Substitutions in a minibinder against a Sphingobacteriaceae DUF2027 domain-containing protein

Target sequence: MSKYKLGDFVRLVEEDAEGYITAILNDGMIAVTGEDGFEIPVPATKVTLVYGKMDTEEDKRSEEAQVPQAEFKNEGIYLAITGDPKQGLVEFFVVNESSYQLMFAMNTKKADQIKGEFSGQITAHAAEKIYTANAASIGNWPVFNFQLLFFSKNLLDVKKPLIYDKKIRPVDLSTSKKEVPVLGMKAWIFRLDEEEAKIDTDKLQEHFFSHRPNKK

Starting binder: SRYAIVKALRKQAFRQLRIVSRQSFRLEARAGGNTGSASYQRQRRQLERQIRYYIAEIRMYREMLEELAQ

A model of the two together, with the target as the first chain:
């Protein structure tokens, strides 16, 4: 049976060509994709793995020559607000600089009312417009409630869903905008997925157990 | 050009895939069929996640290049 798996680098036995496996097909066939991205089906019996005895020298060269830049990014979810408040309206975007696909909803909470405003998906390294607000009335803006699920076909560990409330106040828009490459424009940016600075249960347990104030 | 930038990004993703794939191969070789270790399983899952990510990224860039070539 096939010993090959997704992503293996292989050389074709009968041709001077290399590629990586992009699919395991039926009937002993595999899909091999070259550097140019074109995928061809070949029998699994017609390829060999590339990683033979020469791995050590290529490893050293690879470590020296390359900086991991397209590594999986497990964070980087932002609310971006764009536009000119003097022009009246501003636009809200969710910016996903992570490698996850996001599935999310945004609700508004004002006084005793909750209203669904947006639901959808955002692919990795993309952004989506989710809301428009009148800049003249920032003090009357609702609390923005975000609920996010993180999806990746590459995922082995489950990332916890994020529920996050954000209140925007006039002072939050008092600084200069920053460039947002995914949007191609300047915006005020607010991190949604910042690791919580709240109590880490493990650290609290470690602290108490280390210095357990016994009763007398 | 935009085409040249996307082509360079695809080439970079291809290089990263090769690095991670080699790491996966070495993990399997060191394990020698001993796949019960929690450390092995964690490393295997991490590498599989990275491999799928780069494969998807390369596909995305190929599609972008096809559109830019129209």
């Amino acid at each position: 049976m096939s010993k090959y798996k997704l992503g293996d680098f292989v050389r074709l036995v009968e041709e001077d060509a290399e590629g990586y496996i992009t699919a395991i097909l039926n009937d002993g066939m595999i899909a091999v994709t070259g550097e140019d991205g074109f995928e061809i089906p070949v029998p699994a019996t017609k390829v060999t793995l590339v990683y033979g005895k020469m791995d050590t020298e290529e490893d050293k060269r690879s470590e020296e020559a390359q900086v991991p830049q397209a590594e999986f990014k497990n964070e980087g979810i932002y609310l971006a607000i764009t536009g000119d408040p003097k022009q009246g309206l501003v636009e809200f975007f969710v910016v996903n600089e992570s490698s996850y696909q996001l599935m999310f909803a945004m609700n508004t909470k004002k006084a005793d009312q909750i209203k669904g405003e947006f639901s959808g998906q955002i692919t990795a390294h993309a952004a989506e417009k989710i809301y428009t607000a009148n800049a003249a009335s920032i003090g009357n803006w609702p609390v923005f409630n975000f609920q996010l699920l993180f999806f990746s076909k590459n995922l082995l560990d489950v990332k916890k869903p994020l529920i996050y409330d954000k209140k925007i106040r006039p002072v939050d828009l008092s600084t200069s905008k920053k460039e947002v490459p995914v949007l191609g424009m300047k915006a005020w940016i607010f991190r949604l997925d910042e690791e919580e600075a709240k109590i880490d249960t493990d650290k609290l347990q470690e602290h108490f157990f280390s210095h357990r104030p016994n009763k007398k | 050009s935009r085409y040249a930038i996307v082509k360079a990004l695809r080439k970079q993703a291809f290089r990263q895939l090769r690095i991670v794939s080699r790491q996966s191969f070495r993990l399997e070789a060191r394990a020698g069929g001993n796949t019960g270790s929690a450390s092995y399983q964690r490393q295997r899952r991490q590498l599989e996640r990275q491999i799928r990510y780069y494969i998807a990224e390369i596909r995305m860039y190929r599609e972008m290049l096809e559109e830019l070539a129209q």

All structures and outcomes here come from computation, not from experiment.

1. The first design combines Q16N, S21E and S24G in binder helix 1 with E48K in helix 2, and predicted binding is reduced. Binder S21 originally hydrogen-bonds to the backbone of target G7 and rests against target F9, while the other three make little or no contact. Glutamate may fit that spot poorly, but the variant cannot be placed reliably and no substitution can be singled out. The start remains the running best.

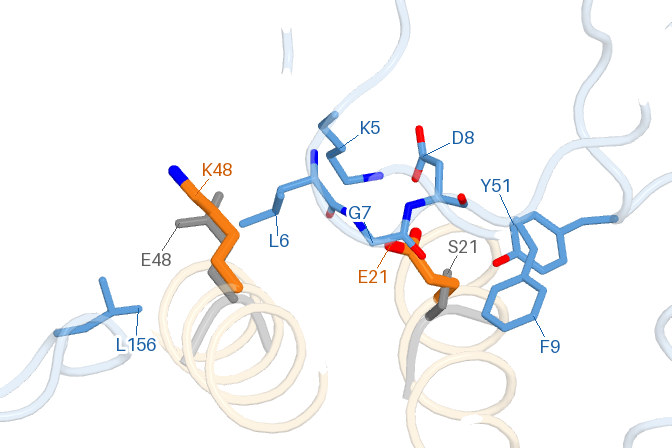
S21E and E48K laid onto the earlier pose near target K5, G7 and F9, with old side chains gray, new ones orange and target residues blue. Throughout, dashed lines are the polar contacts of just the one model drawn; a bond that most other predictions lack is treated as absent in the text.

2. With R22S in helix 1 and E57F in helix 2, predicted binding is essentially unchanged. Serine gives up the salt bridge to target D59, and position 57 has no steady partner in either form. The pose shifts, bringing binder S21 against target Y20 and binder I51 against target G7, which may offset the loss. Neither substitution is kept.

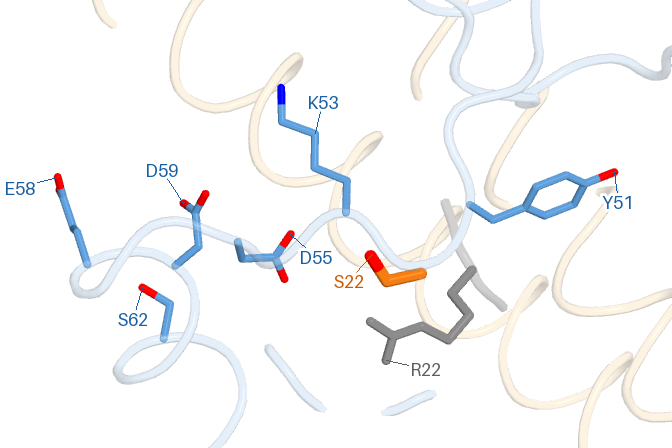
R22S with target K53, D55 and D59.

3. F14N, I51V, Y54W and I58M together leave the modelled interface about as good as before. In a different pose, binder positions 14 and 58 lose their packing against target Y20, while binder V51 meets target L6 and G7 and binder W54 meets target A126. Gains and losses appear to cancel, and the running best stays.

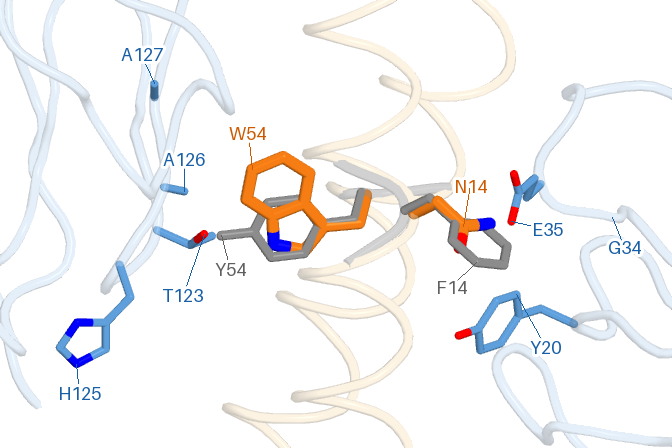
F14N and Y54W near target Y20, E35 and A126, with the old binder laid onto the new pose.

4. Q16Y, in helix 1, gives a better predicted binder. Glutamine only grazes target P68 and Q69, whereas tyrosine lies against target P68 and E71. Aromatic rings pack well on proline, which may explain the gain, although the pose also shifts and binder R26 gains a salt bridge to target E63. This design becomes the running best.

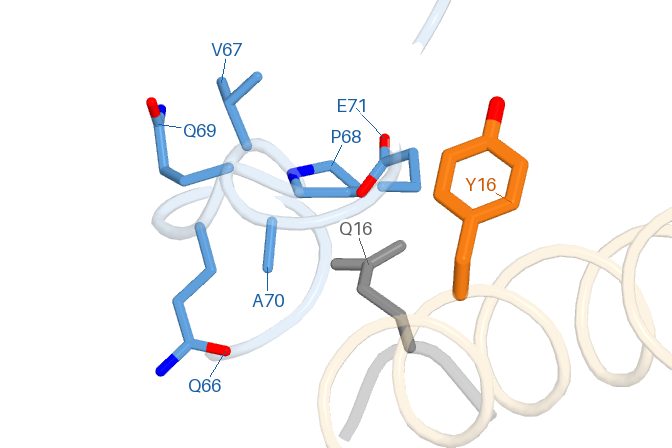
Q16Y beside target P68, Q69 and E71.

5. A8L and E57I, one in each helix, are computed to be unfavorable as a pair. Neither position holds a steady contact before or after. The pose shifts and binder R22 gains a salt bridge to target D55, so the contacts do not explain the decline. Both are dropped.

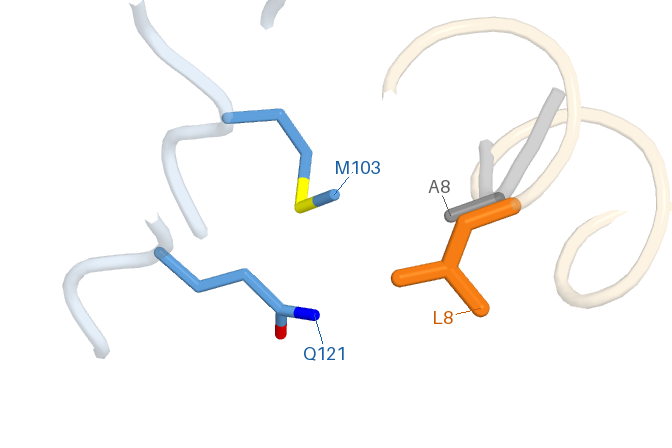
A8L with target M103 and Q121, the old binder laid onto the new pose.

6. With I55V in helix 2, the modelled interaction gets weaker. Isoleucine sits against target T22, and the valine design has no dependable pose. Losing a methyl group may loosen the packing in this particular design, and the running best keeps I55.

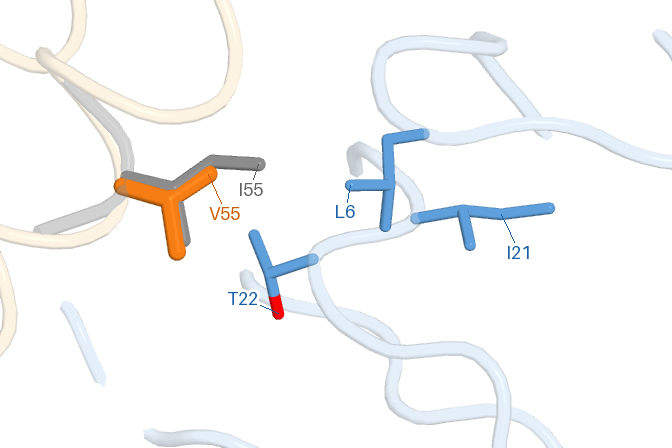
I55V laid onto the earlier pose beside target L6, I21 and T22.

7. R59N changes helix 2, and the modelled interface improves. Arginine forms a salt bridge with target E39 and a hydrogen bond to the backbone of target T22, while asparagine merely brushes E39. The benefit may come from the accompanying shift in pose: despite some losses elsewhere, binder F14 reaches target T33, binder Y16 reaches target V67, and binder R22 hydrogen-bonds to the backbone of target M54. N59 is carried forward.

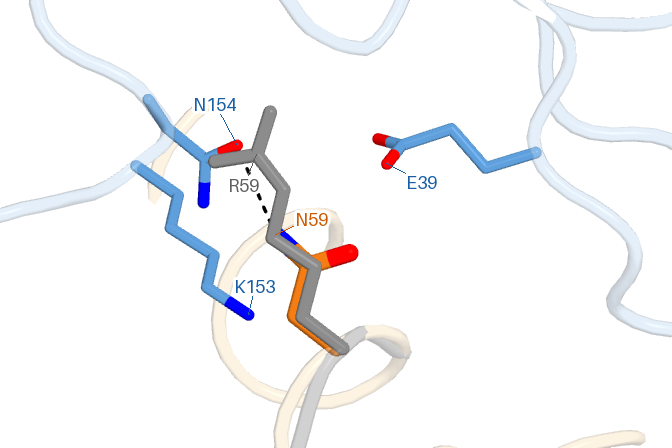
R59N near target E39, K153 and N154, with the old binder laid onto the new pose.

8. A56I, in helix 2, is computed to be roughly neutral. Alanine has no steady partner here, while isoleucine reaches target F72, and new contacts elsewhere include a salt bridge from binder R49 to target E71. The added contacts bring no clear benefit, so the running best keeps A56.

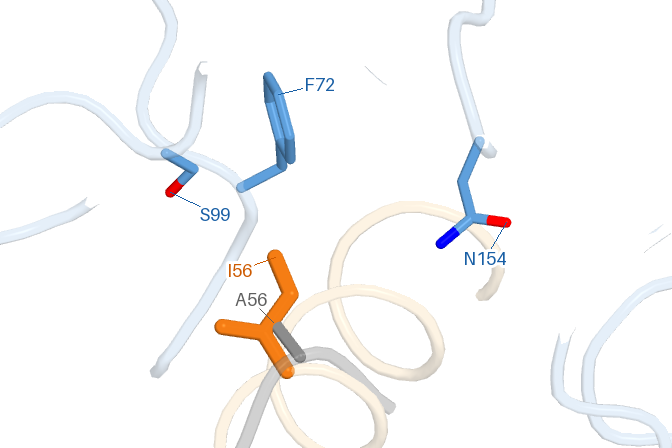
A56I with target F72, S99 and N154.

9. F25W, in helix 1, makes a poorer predicted binder. Both rings lie against target Y51, and the larger indole also touches target D55. As the pose shifts, binder R26 trades its salt bridge with target E63 for one with D55, possibly a poor exchange. The running best is unchanged.

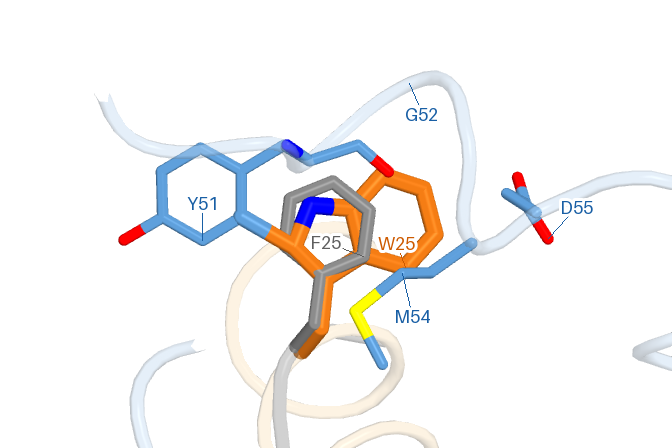
F25W near target Y51 and D55, with the old binder laid onto the new pose.

10. When F25I is paired with R62Y, the modelled interface deteriorates sharply. The pair removes both the aromatic ring against target Y51 and the helix 2 salt bridge to target E39, and no reliable pose emerges. Either loss could be responsible, and neither substitution is kept.

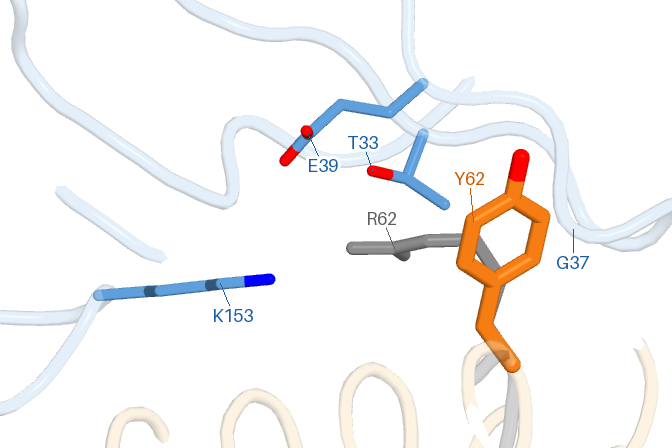
R62Y laid onto the earlier pose near target T33, G37 and E39.

11. With L17P in helix 1, predicted binding is greatly reduced. Proline still touches target Y20, as leucine does, but the binder adopts a different pose. Proline lacks the backbone NH needed for helical hydrogen bonding, so it probably distorts a helix that carries much of the interface. Binder L17 stays.

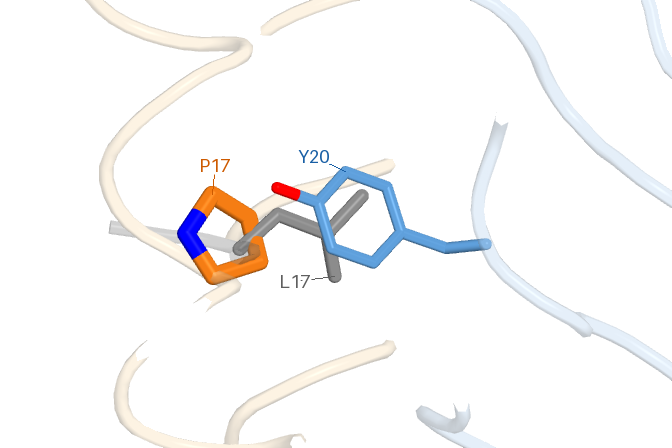
L17P beside target Y20, with the old binder laid onto the new pose.

12. V20L and F25W in helix 1 join R42Q and R49E in helix 2, and the modelled interaction gets stronger. Binder L20 packs against target V67, which valine hardly reaches, and W25 keeps the contact with target Y51. Binder position 42 has no steady partner, while position 49 leaves target F72 and just skims target H125. The longer leucine is a plausible contributor, but nothing isolates it. All four enter the running best, including the tryptophan that is unfavorable alone in design 9.

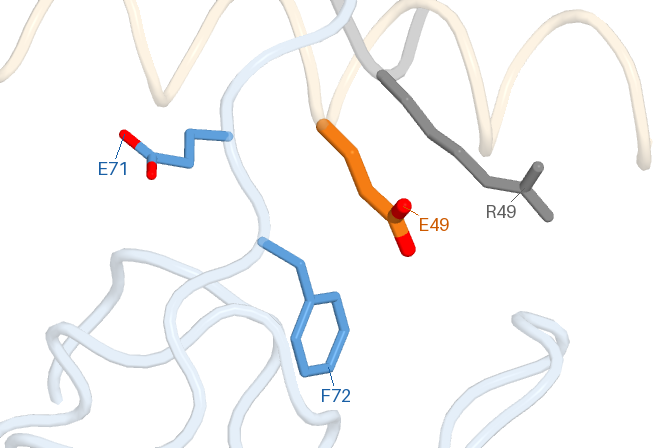
R49E with target E71 and F72.

13. R18K, in helix 1, is computed to be unfavorable. Arginine hydrogen-bonds to target Y20 and the backbone of target K53, lies against target M54 and pairs with target D59. Lysine keeps only the packing on Y20 and turns its charge toward target E35. Its single amine apparently cannot replace the branched guanidinium group, so R18 is retained.

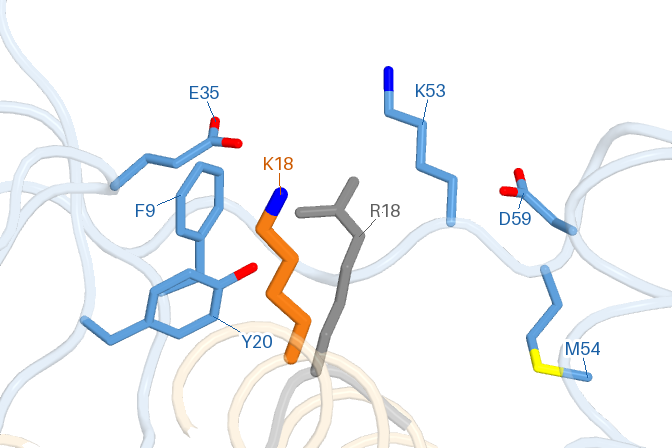
R18K among target Y20, E35, K53, M54 and D59.

14. I55V and E63A, both in binder helix 2, improve predicted binding. Valine keeps isoleucine's contacts with target L6 and T22. Alanine settles against target E179, and removing the binder's glutamate may relieve repulsion there. Binder R52 also gains hydrogen bonds to target T123 and the backbone of target A124, though some packing on target K5 and Y20 is lost. Both substitutions pass into the running best.

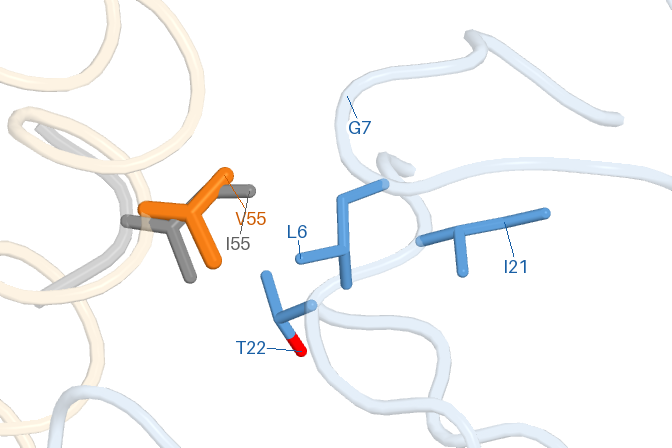
I55V beside target L6, G7 and T22.

15. With A56K in helix 2, the modelled interface deteriorates. Alanine now sits against target P181 and V182, and lysine touches the same pair. The contacts alone do not explain the result, but a long, charged side chain may be costly on this nonpolar patch. The running best keeps A56.

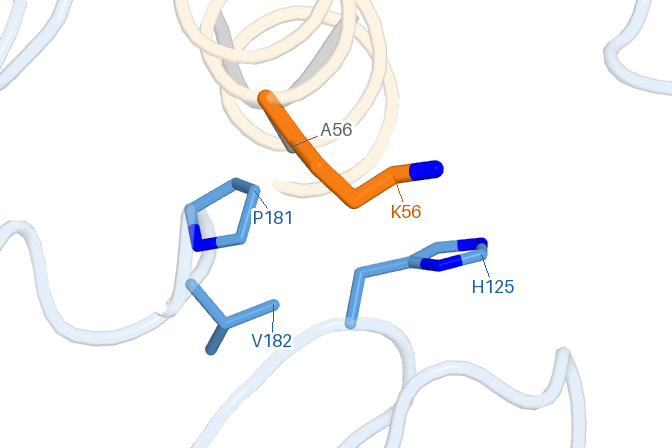
A56K with target H125, P181 and V182.

16. R18K, applied to the current running best, yields a poorer predicted binder. Arginine's links to target K53, M54 and D59 disappear, and lysine scarcely reaches target Y20. As in design 13, positive charge alone seems insufficient, and R18 stays.

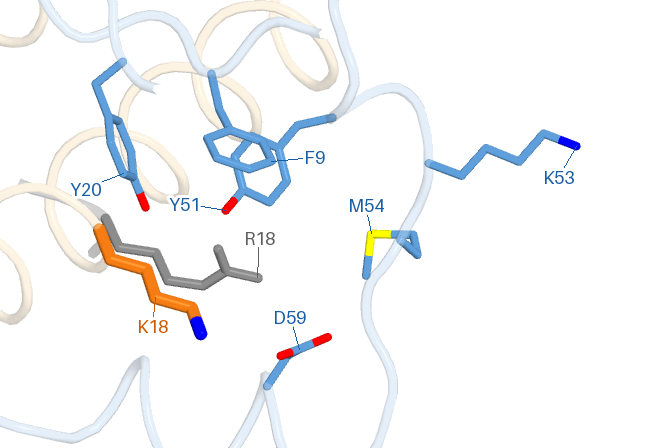
R18K with target Y20, K53, M54 and D59.

17. V55I restores isoleucine in helix 2, and the modelled interaction gets weaker. Both residues contact target L6 and T22, but despite added packing elsewhere, binder R52 and N59 lose hydrogen bonds to the backbones of target A124 and T22, and binder R62 loses its salt bridge to target E179. Valine is kept. Since design 6 shows the opposite preference, the best size here probably depends on how the surrounding residues seat helix 2.

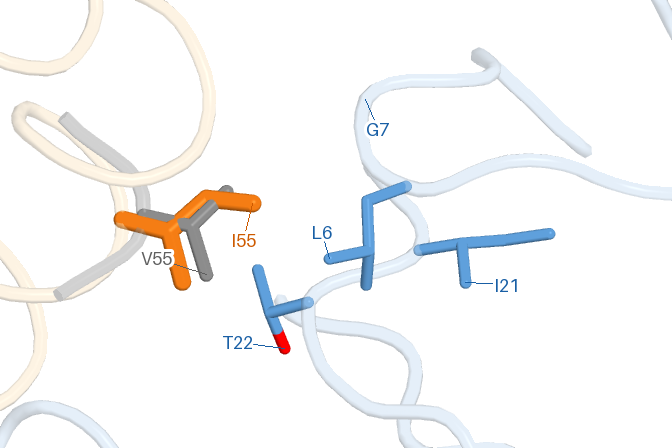
V55I beside target L6, I21 and T22.

The overall best is design 14, which carries Q16Y, V20L, F25W, R42Q, R49E, I55V, R59N and E63A. It is a far better predicted binder than the start, and its interface is modelled with confidence.

Final binder: SRYAIVKALRKQAFRYLRILSRQSWRLEARAGGNTGSASYQQQRRQLEEQIRYYVAEINMYRAMLEELAQ

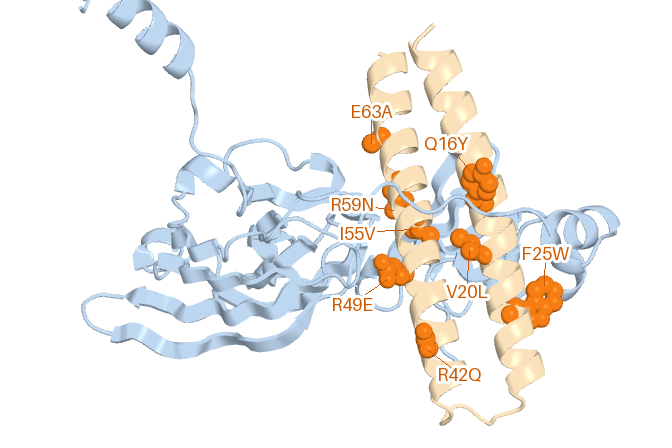
The whole final complex, with the target pale blue, the binder pale orange and side chains that differ from the start as orange spheres.

On binder helix 1, the predictions favor nonpolar packing alongside arginines. Binder F14 and L17 cover target Y20, binder Y16, I19 and L20 gather around the target's V67–P68 loop, and an aromatic residue at binder position 25 meets target Y51, with no evidence that tryptophan beats phenylalanine. Tyrosine at 16 is favorable on its own. Position 18 prefers arginine, which ties together target Y20, K53, M54 and D59. Binder R15, R22 and R26 pair with the acidic target residues E58, D55 and E63, although an early design loses R22 with little net change.

On binder helix 2, the predictions favor compact side chains in the final pose: valine at 55 against target L6 and T22, alanine at 56 against target P181 and V182, and asparagine at 59 bonding to the backbones of target T22 and P181. Binder R52 bonds to target T123 and A124, and binder R62 bridges target E39 and E179. The neighboring binder A63 also meets E179, though its own contribution is not isolated.

The predictions argue against proline at binder position 17, lysine at 18 or 56, and removing the ring at 25 together with the arginine at 62. More contacts do not always improve predicted binding, and a substitution can merit another test once the pose has moved.